# Side-chain changes in a nanobody against a Spo0A homolog

Target, a stage 0 sporulation protein A homolog from Eubacteriales (possibly one domain of it): MDNEKTVLIIDNGSEIIYNLKLVLWNLGCMIYESGKEDESITYIVTKKPEIIFISLDTAKTDDFALLHKIRELHDCLLIVYSNGISREELEHCINASVNEVLLNPEAQLERLRKLVSS

Starting nanobody (VHH): QVQLQESGGGLVQAGGSLRLSCAASGTTLSKRYSGWYRQAPGKEREFVATILWLESTFYADSVKGRFTISRDNAKNTVYLQMNSLKPEDTAVYYCAVGPEGGKSGRNKWDYWGQGTQVTVSS

The two are predicted to dock like this:
């Protein structure tokens, strides 16, 4: 069983990042985290994470240009998380080939377990 | 090679229910997002519902609370349960699937079905 996934979390200051980290750590993930575009790009290039989580607020940087740039740089599972999402925001995520949108991720243990196990 | 086959459309009285199915062949749906769109005569195709990789669901405001999208990975089929149907729901309904998960998609939707007619009489 290979359950040690490399995960990058991109979040520019949300409070829910701590709970996401704890869940992913308990699931056996190797976690890197970043709050800035340049650092995020460095981690993507050097660590080649299997899964990227990005908060919606961070994904919206420069009218979603950051989200598109991340997808362009790396083929991986790309997950946006938030406490809520509008239809327009969802369409931007789909246009950037986001694989999943997790609402209230601290309450999503079974979904996170399924994602890590895949 | 990838084919999406819709079924379950038809004529129904207002207030009735229908369940649409979209069976996929040539690919697996469990690692793709899927959705339903509809197009009424003289109108542009409009979003109805989507289901993402881990089964998060999202709906157009006009159908929220009445329609439910779901996916059966074992049957490689996505469904749209349509309750409390209104004449305004009359349209051709298309299923669509997005790019394979973990890959950079070039299109929002890679494949579309042929459509199934839903007609709601008043």
């Amino acid at each position: 069983m290979d359950n040690e996934k490399t995960v990058l979390i991109i979040d520019n200051g949300s409070e829910i990042i701590y709970n996401l980290k704890l869940v992913l750590w308990n699931l056996g993930c190797m976690i890197y985290e970043s709050g800035k575009e340049d650092e995020s790009i460095t981690y993507i290039v050097t660590k080649k994470p299997e899964i990227i989580f990005i908060s919606l607020d961070t994904a919206k940087t420069d009218d979603f240009a950051l989200l598109h740039k991340i997808r362009e740089l790396h083929d991986c599972l790309l997950i946006v998380y938030s406490n809520g999402i509008s239809r327009e925001e969802l369409e931007h995520c789909i246009n950037a080939s986001v694989n999943e949108v997790l609402l209230n991720p601290e309450a999503q243990l079974e979904r996170l377990r399924k994602l890590v196990s895949s | 090679q990838v084919q999406l086959q819709e079924s379950g459309g038809g004529l129904v009285q207002a207030g009735g229910s229908l369940r649409l199915s979209c069976a996929a062949s040539g690919t697996t749906l469990s690692k793709r997002y899927s959705g339903w769109y509809r197009q009424a005569p003289g109108k542009e195709r409009e979003f109805v519902a989507t289901i993402l990789w881990l089964e998060s669901t999202f709906y157009a405001d006009s159908v929220k609370g009445r329609f439910t999208i779901s996916r059966d990975n074992a049957k490689n089929t996505v469904y749209l349960q349509m309750n409390s149907l209104k004449p305004e729901d009359t349209a051709v309904y298309y299923c669509a699937v997005g790019p394979e998960g973990g890959k950079s998609g070039r299109n929002k939707w890679d494949y579309w079905g042929q459509g199934t007619q839903v007609t709601v009489s008043s």

Residues are numbered sequentially along each chain, not by an antibody scheme. All complexes are computer models, and every binding outcome is a prediction drawn from them.

The nanobody's CDR2 lies along the target's Glu100–Val101 strand and the helix bearing Arg111 and Leu115. CDR3 reaches the target loops around Asp75 and Ser97, while CDR1 meets the helix carrying Leu90 and Ile94. Each round changes the reference, the best design so far. Changed residues always belong to the binder.

## Round 1: Tyr33→Arg, Gly101→Ala, Lys103→Tyr

Tyr33 in CDR1 rests on target Ile94. In CDR3, Gly101 grazes target Leu77 and Asn99, and Lys103 grazes target Arg71, Asp75 and Ser97.

The variant is expected to be a much stronger binder and becomes the reference. Arg33 keeps the Ile94 contact, Ala101 settles against Asn99, and Tyr103 remains peripheral. Binder Trp53 now reaches target Ser118, and the binder's Gly102 backbone hydrogen-bonds to Asn99. Alanine's methyl group may help seat the loop, but the three changes cannot be credited separately.

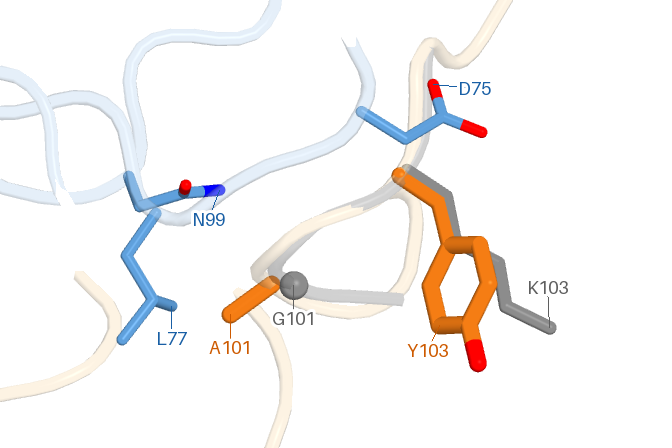
Lys103→Tyr and Gly101→Ala near target Asp75, Leu77 and Asn99, with old side chains gray, new ones orange and target residues blue. Throughout, dashed lines are the polar contacts of just the one model drawn; the discussion ignores those that don't recur across predictions.

## Round 2: Arg33→Tyr, Ala101→Pro, Gly102→Ser

Arg33 touches target Ile94 and Ala101 touches target Asn99. The Gly102 backbone hydrogen-bonds to target Asn99 and to the backbone of target Cys76.

A much weaker binder is expected, and the model finds no reliable way to dock it. The starting design docks with Tyr33, so suspicion falls more on CDR3, where proline and serine would restrict the backbone.

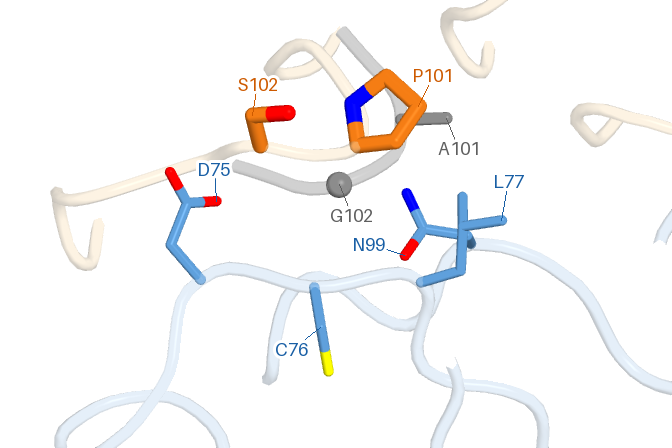
Gly102→Ser and Ala101→Pro beside target Asp75, Cys76, Leu77 and Asn99.

## Round 3: Ser56→Asp, Gly102→Val, Gly105→Ser

Ser56 in CDR2 hydrogen-bonds to the target's Glu100, Arg111 and Val101 backbone. Gly102 and Gly105 make backbone bonds, to target Cys76 and Asn99 and to target Ser97 respectively.

This combination is expected to bind far more weakly, and its placement is uncertain. Aspartate would bring a negative charge beside Glu100, though losing the glycines could matter as much.

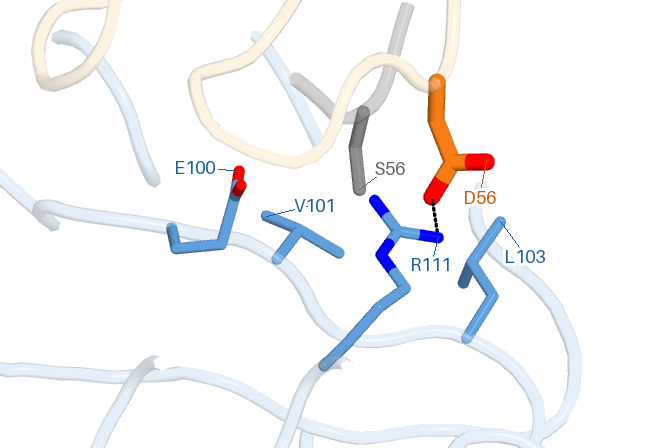
Ser56→Asp with target Glu100, Val101, Leu103 and Arg111.

## Round 4: Trp53→Arg, Gly102→Arg, Tyr103→Lys

Trp53 in CDR2 lies against target Leu77, Asn99, Leu115 and Ser118 and pairs its backbone with that of Asn99. Gly102 bonds to target Cys76 and Asn99, while Tyr103 only skims the Asp75 region.

The prediction is a much weaker binder with no dependable docked structure. Arginine is probably a poor substitute for a broad ring between leucines, although that change is not tested alone.

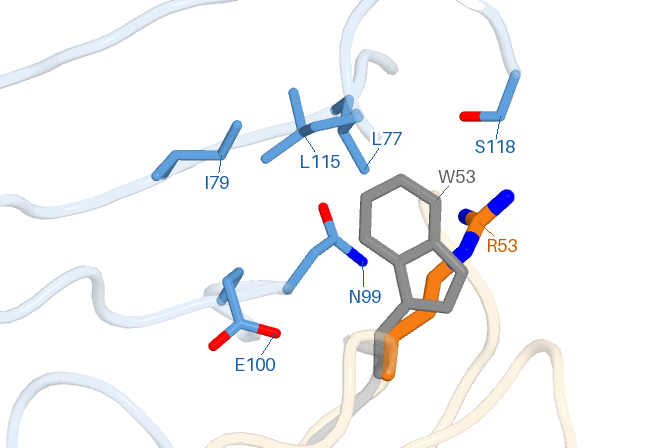
Trp53→Arg among target Leu77, Asn99, Leu115 and Ser118.

## Round 5: Leu52→Phe, Ser104→Arg

Leu52 in CDR2 contacts target Glu100 and Val101. Ser104 in CDR3 hydrogen-bonds to target Asp75 and the backbone of target Arg71.

The pair is expected to give a stronger binder, and both changes enter the reference. Phe52 extends to target Leu90. Arg104 lies along the target from Glu72 to Asp75, keeping a backbone bond to Asp75 and adding a salt bridge with it. Binder Arg33 also bonds to the target's Val98 backbone, while Ser56 loses its bond to target Arg111 and Gly102 its bond to Asn99. Fuller hydrophobic packing and charge pairing are both plausible causes.

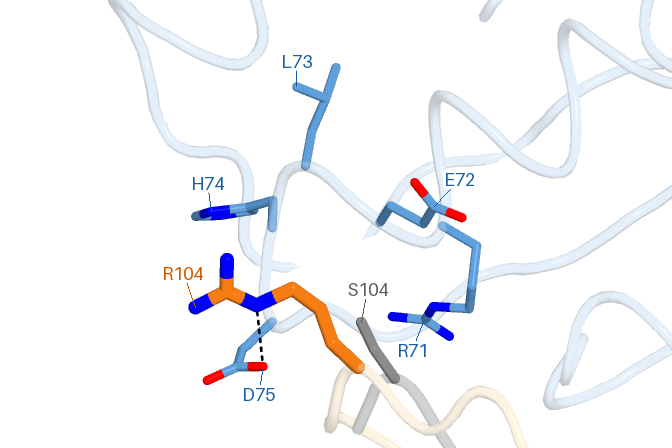
Ser104→Arg against the target stretch from Arg71 to Asp75.

## Round 6: Gly105→Arg

Gly105 hydrogen-bonds through its backbone to target Ser97.

Predicted binding is essentially unchanged, so the reference stands. Arg105 makes the same bond and adds no contact, while binder Arg104 lies less closely on target Asp75. The position seems to contribute through its backbone.

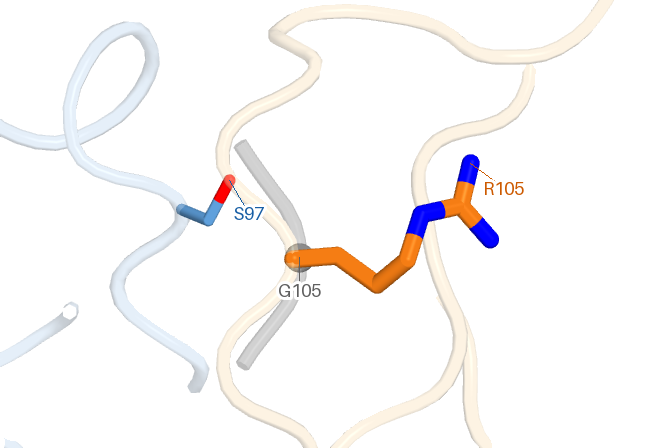
Gly105→Arg next to target Ser97.

## Round 7: Arg106→Phe

Arg106 in CDR3 rests against target Glu72 and forms a salt bridge with it.

The variant is expected to be about as strong a binder as the reference and is not adopted. Phe106 makes no lasting contact with the target. The lost salt bridge apparently contributes little, as is common for ion pairs exposed to water.

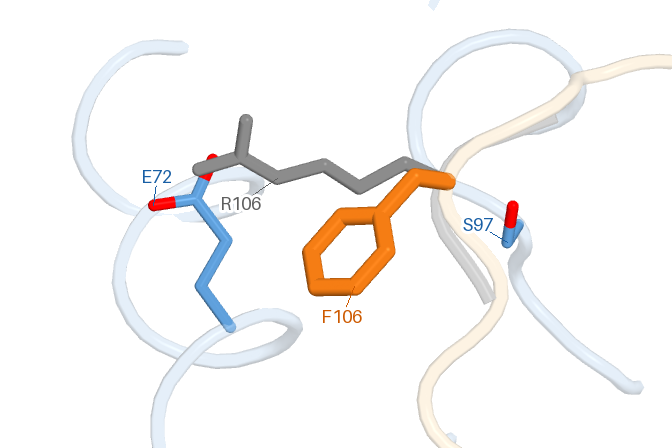
Arg106→Phe with target Glu72 and Ser97.

## Round 8: Phe52→Asn, Tyr103→Val, Arg106→Ile

Phe52 covers target Leu90, Glu100 and Val101. Tyr103 brushes target Arg71, Asp75 and Cys76, and Arg106 pairs with target Glu72.

Binding is expected to be much weaker, and no trustworthy complex emerges. Since Arg106 appears dispensable and Tyr103 is peripheral, the likeliest cause is the small, polar asparagine facing Leu90 and Val101.

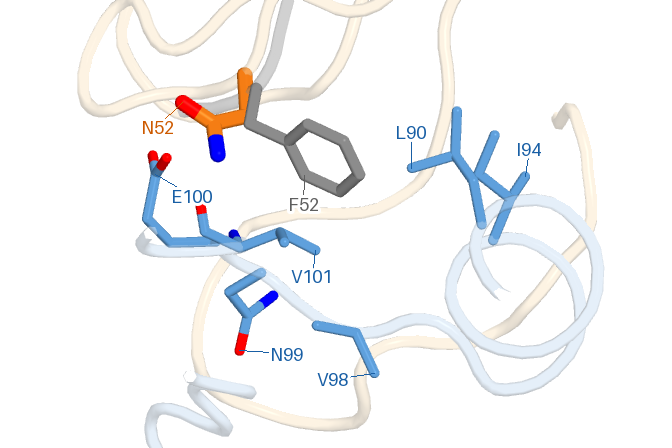
Phe52→Asn, with the variant overlaid on the reference's pose, near target Leu90, Ile94, Glu100 and Val101.

## Round 9: Gly102→Arg

Gly102 pairs its backbone with that of target Cys76.

This single change is expected to make a weaker binder. Arg102 keeps the bond, touches target Leu77 and hydrogen-bonds to target Ser118, while binder Trp53 loses its packing against target Asn99. The added contacts do not explain the decline. The loop may need a backbone shape that glycine adopts most easily.

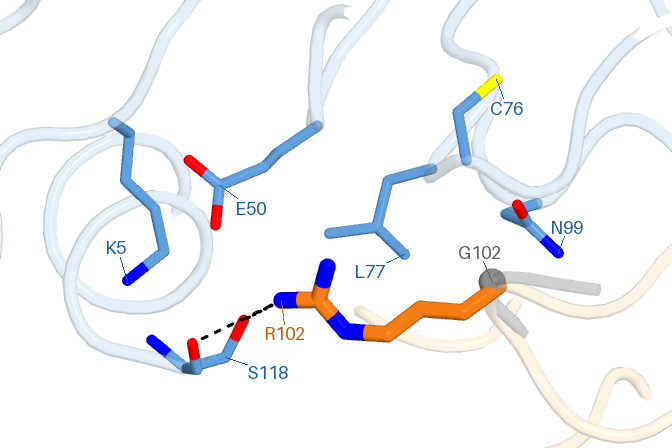
Gly102→Arg near target Cys76, Leu77, Asn99 and Ser118.

## Round 10: Phe52→Asp, Asn107→Ile

Phe52 sits on target Leu90, Glu100 and Val101, and the backbone of Asn107 in CDR3 bonds to target Ser97.

The result is expected to be a far weaker binder, without a credible binding pose. Aspartate would put a charge against hydrophobic residues and close to Glu100. This agrees with round 8, though Ile107 may share the blame.

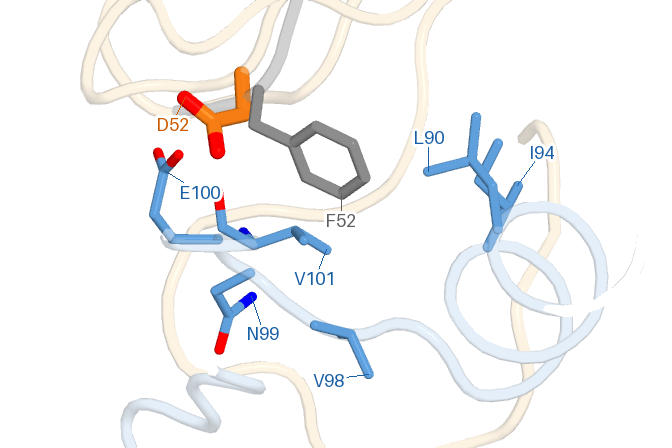
Phe52→Asp, with the variant superposed on the reference's pose, near target Leu90, Glu100 and Val101.

## Round 11: Leu54→Met, Gly102→Val, Asn107→Leu

Leu54 in CDR2 contacts target Glu100, Lys114 and Leu115, and its backbone bonds to Glu100 and Arg111. Gly102 and Asn107 make backbone bonds to target Cys76 and Ser97 respectively.

A large loss of affinity is predicted. Met54 keeps its hydrogen bonds but leaves Lys114, and Leu107 loses the Ser97 bond. Val102 retains its bond and presses on target Cys76 and Leu77, while binder Trp53 loses packing with target Asn99 and Ser118. As in round 9, bulk at position 102 may disturb the tryptophan, but any of the three changes could contribute.

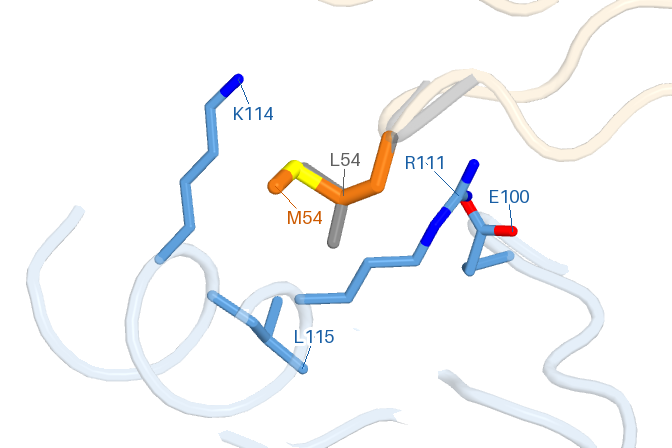
Leu54→Met with target Glu100, Arg111, Lys114 and Leu115.

## Round 12: Arg33→Tyr, Ala101→Asp

Arg33 lies on target Ile94 and bonds to the target's Val98 backbone. Ala101 contacts target Asn99.

The variant is expected to be a much weaker binder. Tyr33 still engages the target, at Ile94 and Ser97, but Asp101 leaves Asn99 and only grazes target Asp75. The bond from binder Gly102 to target Cys76 disappears. Repulsion between the aspartates may displace CDR3, though the loss of Arg33 cannot be ruled out as a cause.

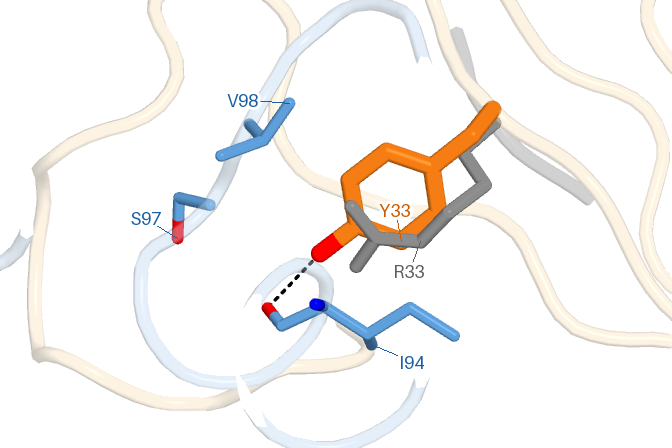
Arg33→Tyr beside target Ile94, Ser97 and Val98.

## Round 13: Thr50→Ile

Thr50 in CDR2 makes only glancing contact with target Leu90 and Ile94.

With isoleucine here the nanobody is expected to be a stronger binder, and it becomes the reference. Ile50 packs against Ile94. Binder Arg33 gains a bond to the Ile94 backbone and contact with target Ser97, although Trp53 loses packing with target Asn99. Replacing a hydroxyl with a larger hydrocarbon group probably fills a gap over this hydrophobic patch.

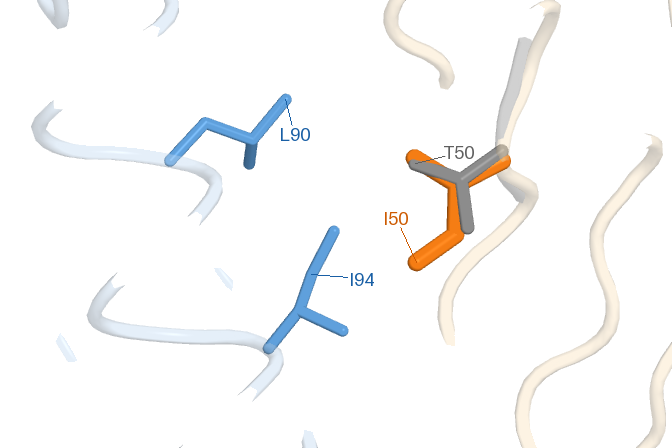
Thr50→Ile facing target Leu90 and Ile94.

## Round 14: Gly102→Ser

Gly102 holds its backbone bond to target Cys76.

Weaker binding is expected. Ser102 loses that bond and merely brushes target Asp75, and binder Arg104 slips off target His74. With serine and arginine each unfavorable alone, the likely requirement is glycine's flexibility or its lack of a side chain.

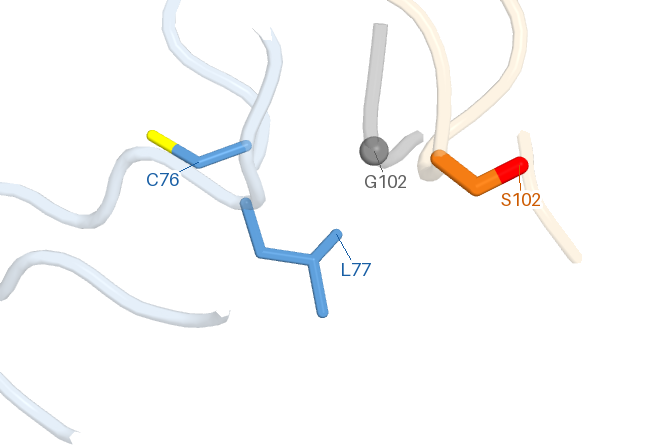
Gly102→Ser next to target Cys76 and Leu77.

## Round 15: Ile50→Met, Leu54→Ile, Arg104→Ile

Ile50 contacts target Ile94, and Leu54 nestles among target Glu100, Arg111, Lys114 and Leu115. Arg104 runs along target Glu72 to Asp75, forming a salt bridge with the latter.

Together these are expected to yield a much weaker binder. Met50 reaches target Leu90 as well as Ile94, but binder Arg33 loses its bonds to the target backbone. Ile54 keeps its packing yet loses the Arg111 bond. Ile104 touches only target Arg71 and Asp75 and cannot pair with a charge, which plausibly explains part of the decline.

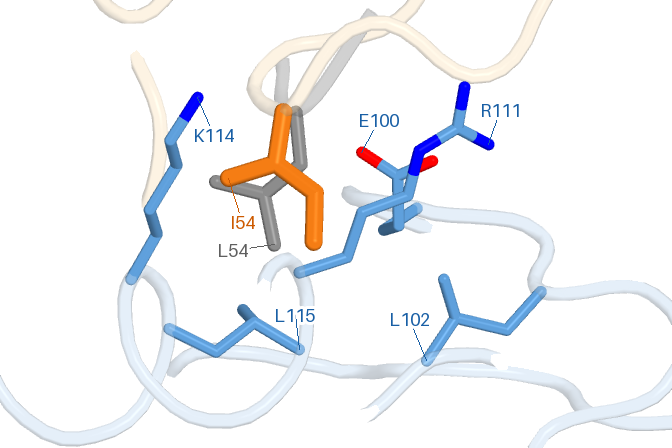
Leu54→Ile among target Glu100, Arg111, Lys114 and Leu115.

## Round 16: Leu54→Ile, Tyr103→Thr, Arg104→Val

Leu54 lies between target Glu100 and the Arg111 helix. Tyr103 skims target Arg71, Asp75 and Cys76, and Arg104 grips the target's Glu72–Asp75 stretch.

This design is expected to be a far weaker binder than the reference. Ile54 preserves leucine's contacts, but Thr103 has no steady partner, Val104 touches only Asp75, and binder Gly102 loses its Cys76 bond. The damage therefore seems to lie in CDR3, where short, branched residues may fail to hold the loop against the target.

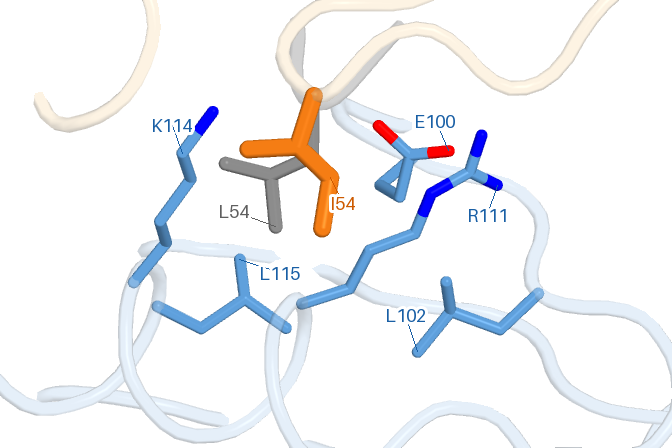
Leu54→Ile with target Glu100, Leu102, Arg111, Lys114 and Leu115.

## The resulting design

The best design overall is the reference from round 13: QVQLQESGGGLVQAGGSLRLSCAASGTTLSKRRSGWYRQAPGKEREFVAIIFWLESTFYADSVKGRFTISRDNAKNTVYLQMNSLKPEDTAVYYCAVGPEAGYRGRNKWDYWGQGTQVTVSS

It carries Tyr33→Arg, Thr50→Ile, Leu52→Phe, Gly101→Ala, Lys103→Tyr and Ser104→Arg. Its interface is modeled with confidence, and it is expected to be a much stronger binder than the starting nanobody.

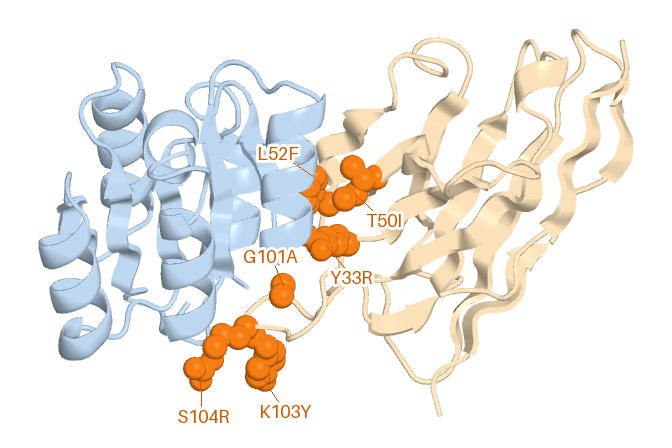
The final complex, with the target pale blue, the binder pale orange and side chains that differ from the start as orange spheres.

## What the predictions favor

The predictions favor hydrophobic cover over target Leu90, Ile94 and Val101, supplied by binder Ile50 and Phe52 alongside the unchanged Phe47 and Phe58. Binder Trp53 and Leu54 extend that cover to target Leu77 and Leu115, and Ser56 offers a small hydrogen-bond donor to target Glu100. Binder Arg33 lies over target Ile94 and bonds to the nearby backbone.

In CDR3, they favor a small, neutral residue at 101, glycine at 102, and a long, positive side chain at 104 facing target Asp75. Tyr103 is retained despite little contact, and positions 105 and 106 tolerate the single changes tested.

The clearest thing to avoid is a side chain at binder position 102, even one that adds contacts. Changes tested only in combination also argue against small polar residues at 52, arginine at 53, aspartate at 56 or 101, proline at 101, and branched hydrophobic residues at 104 or 107.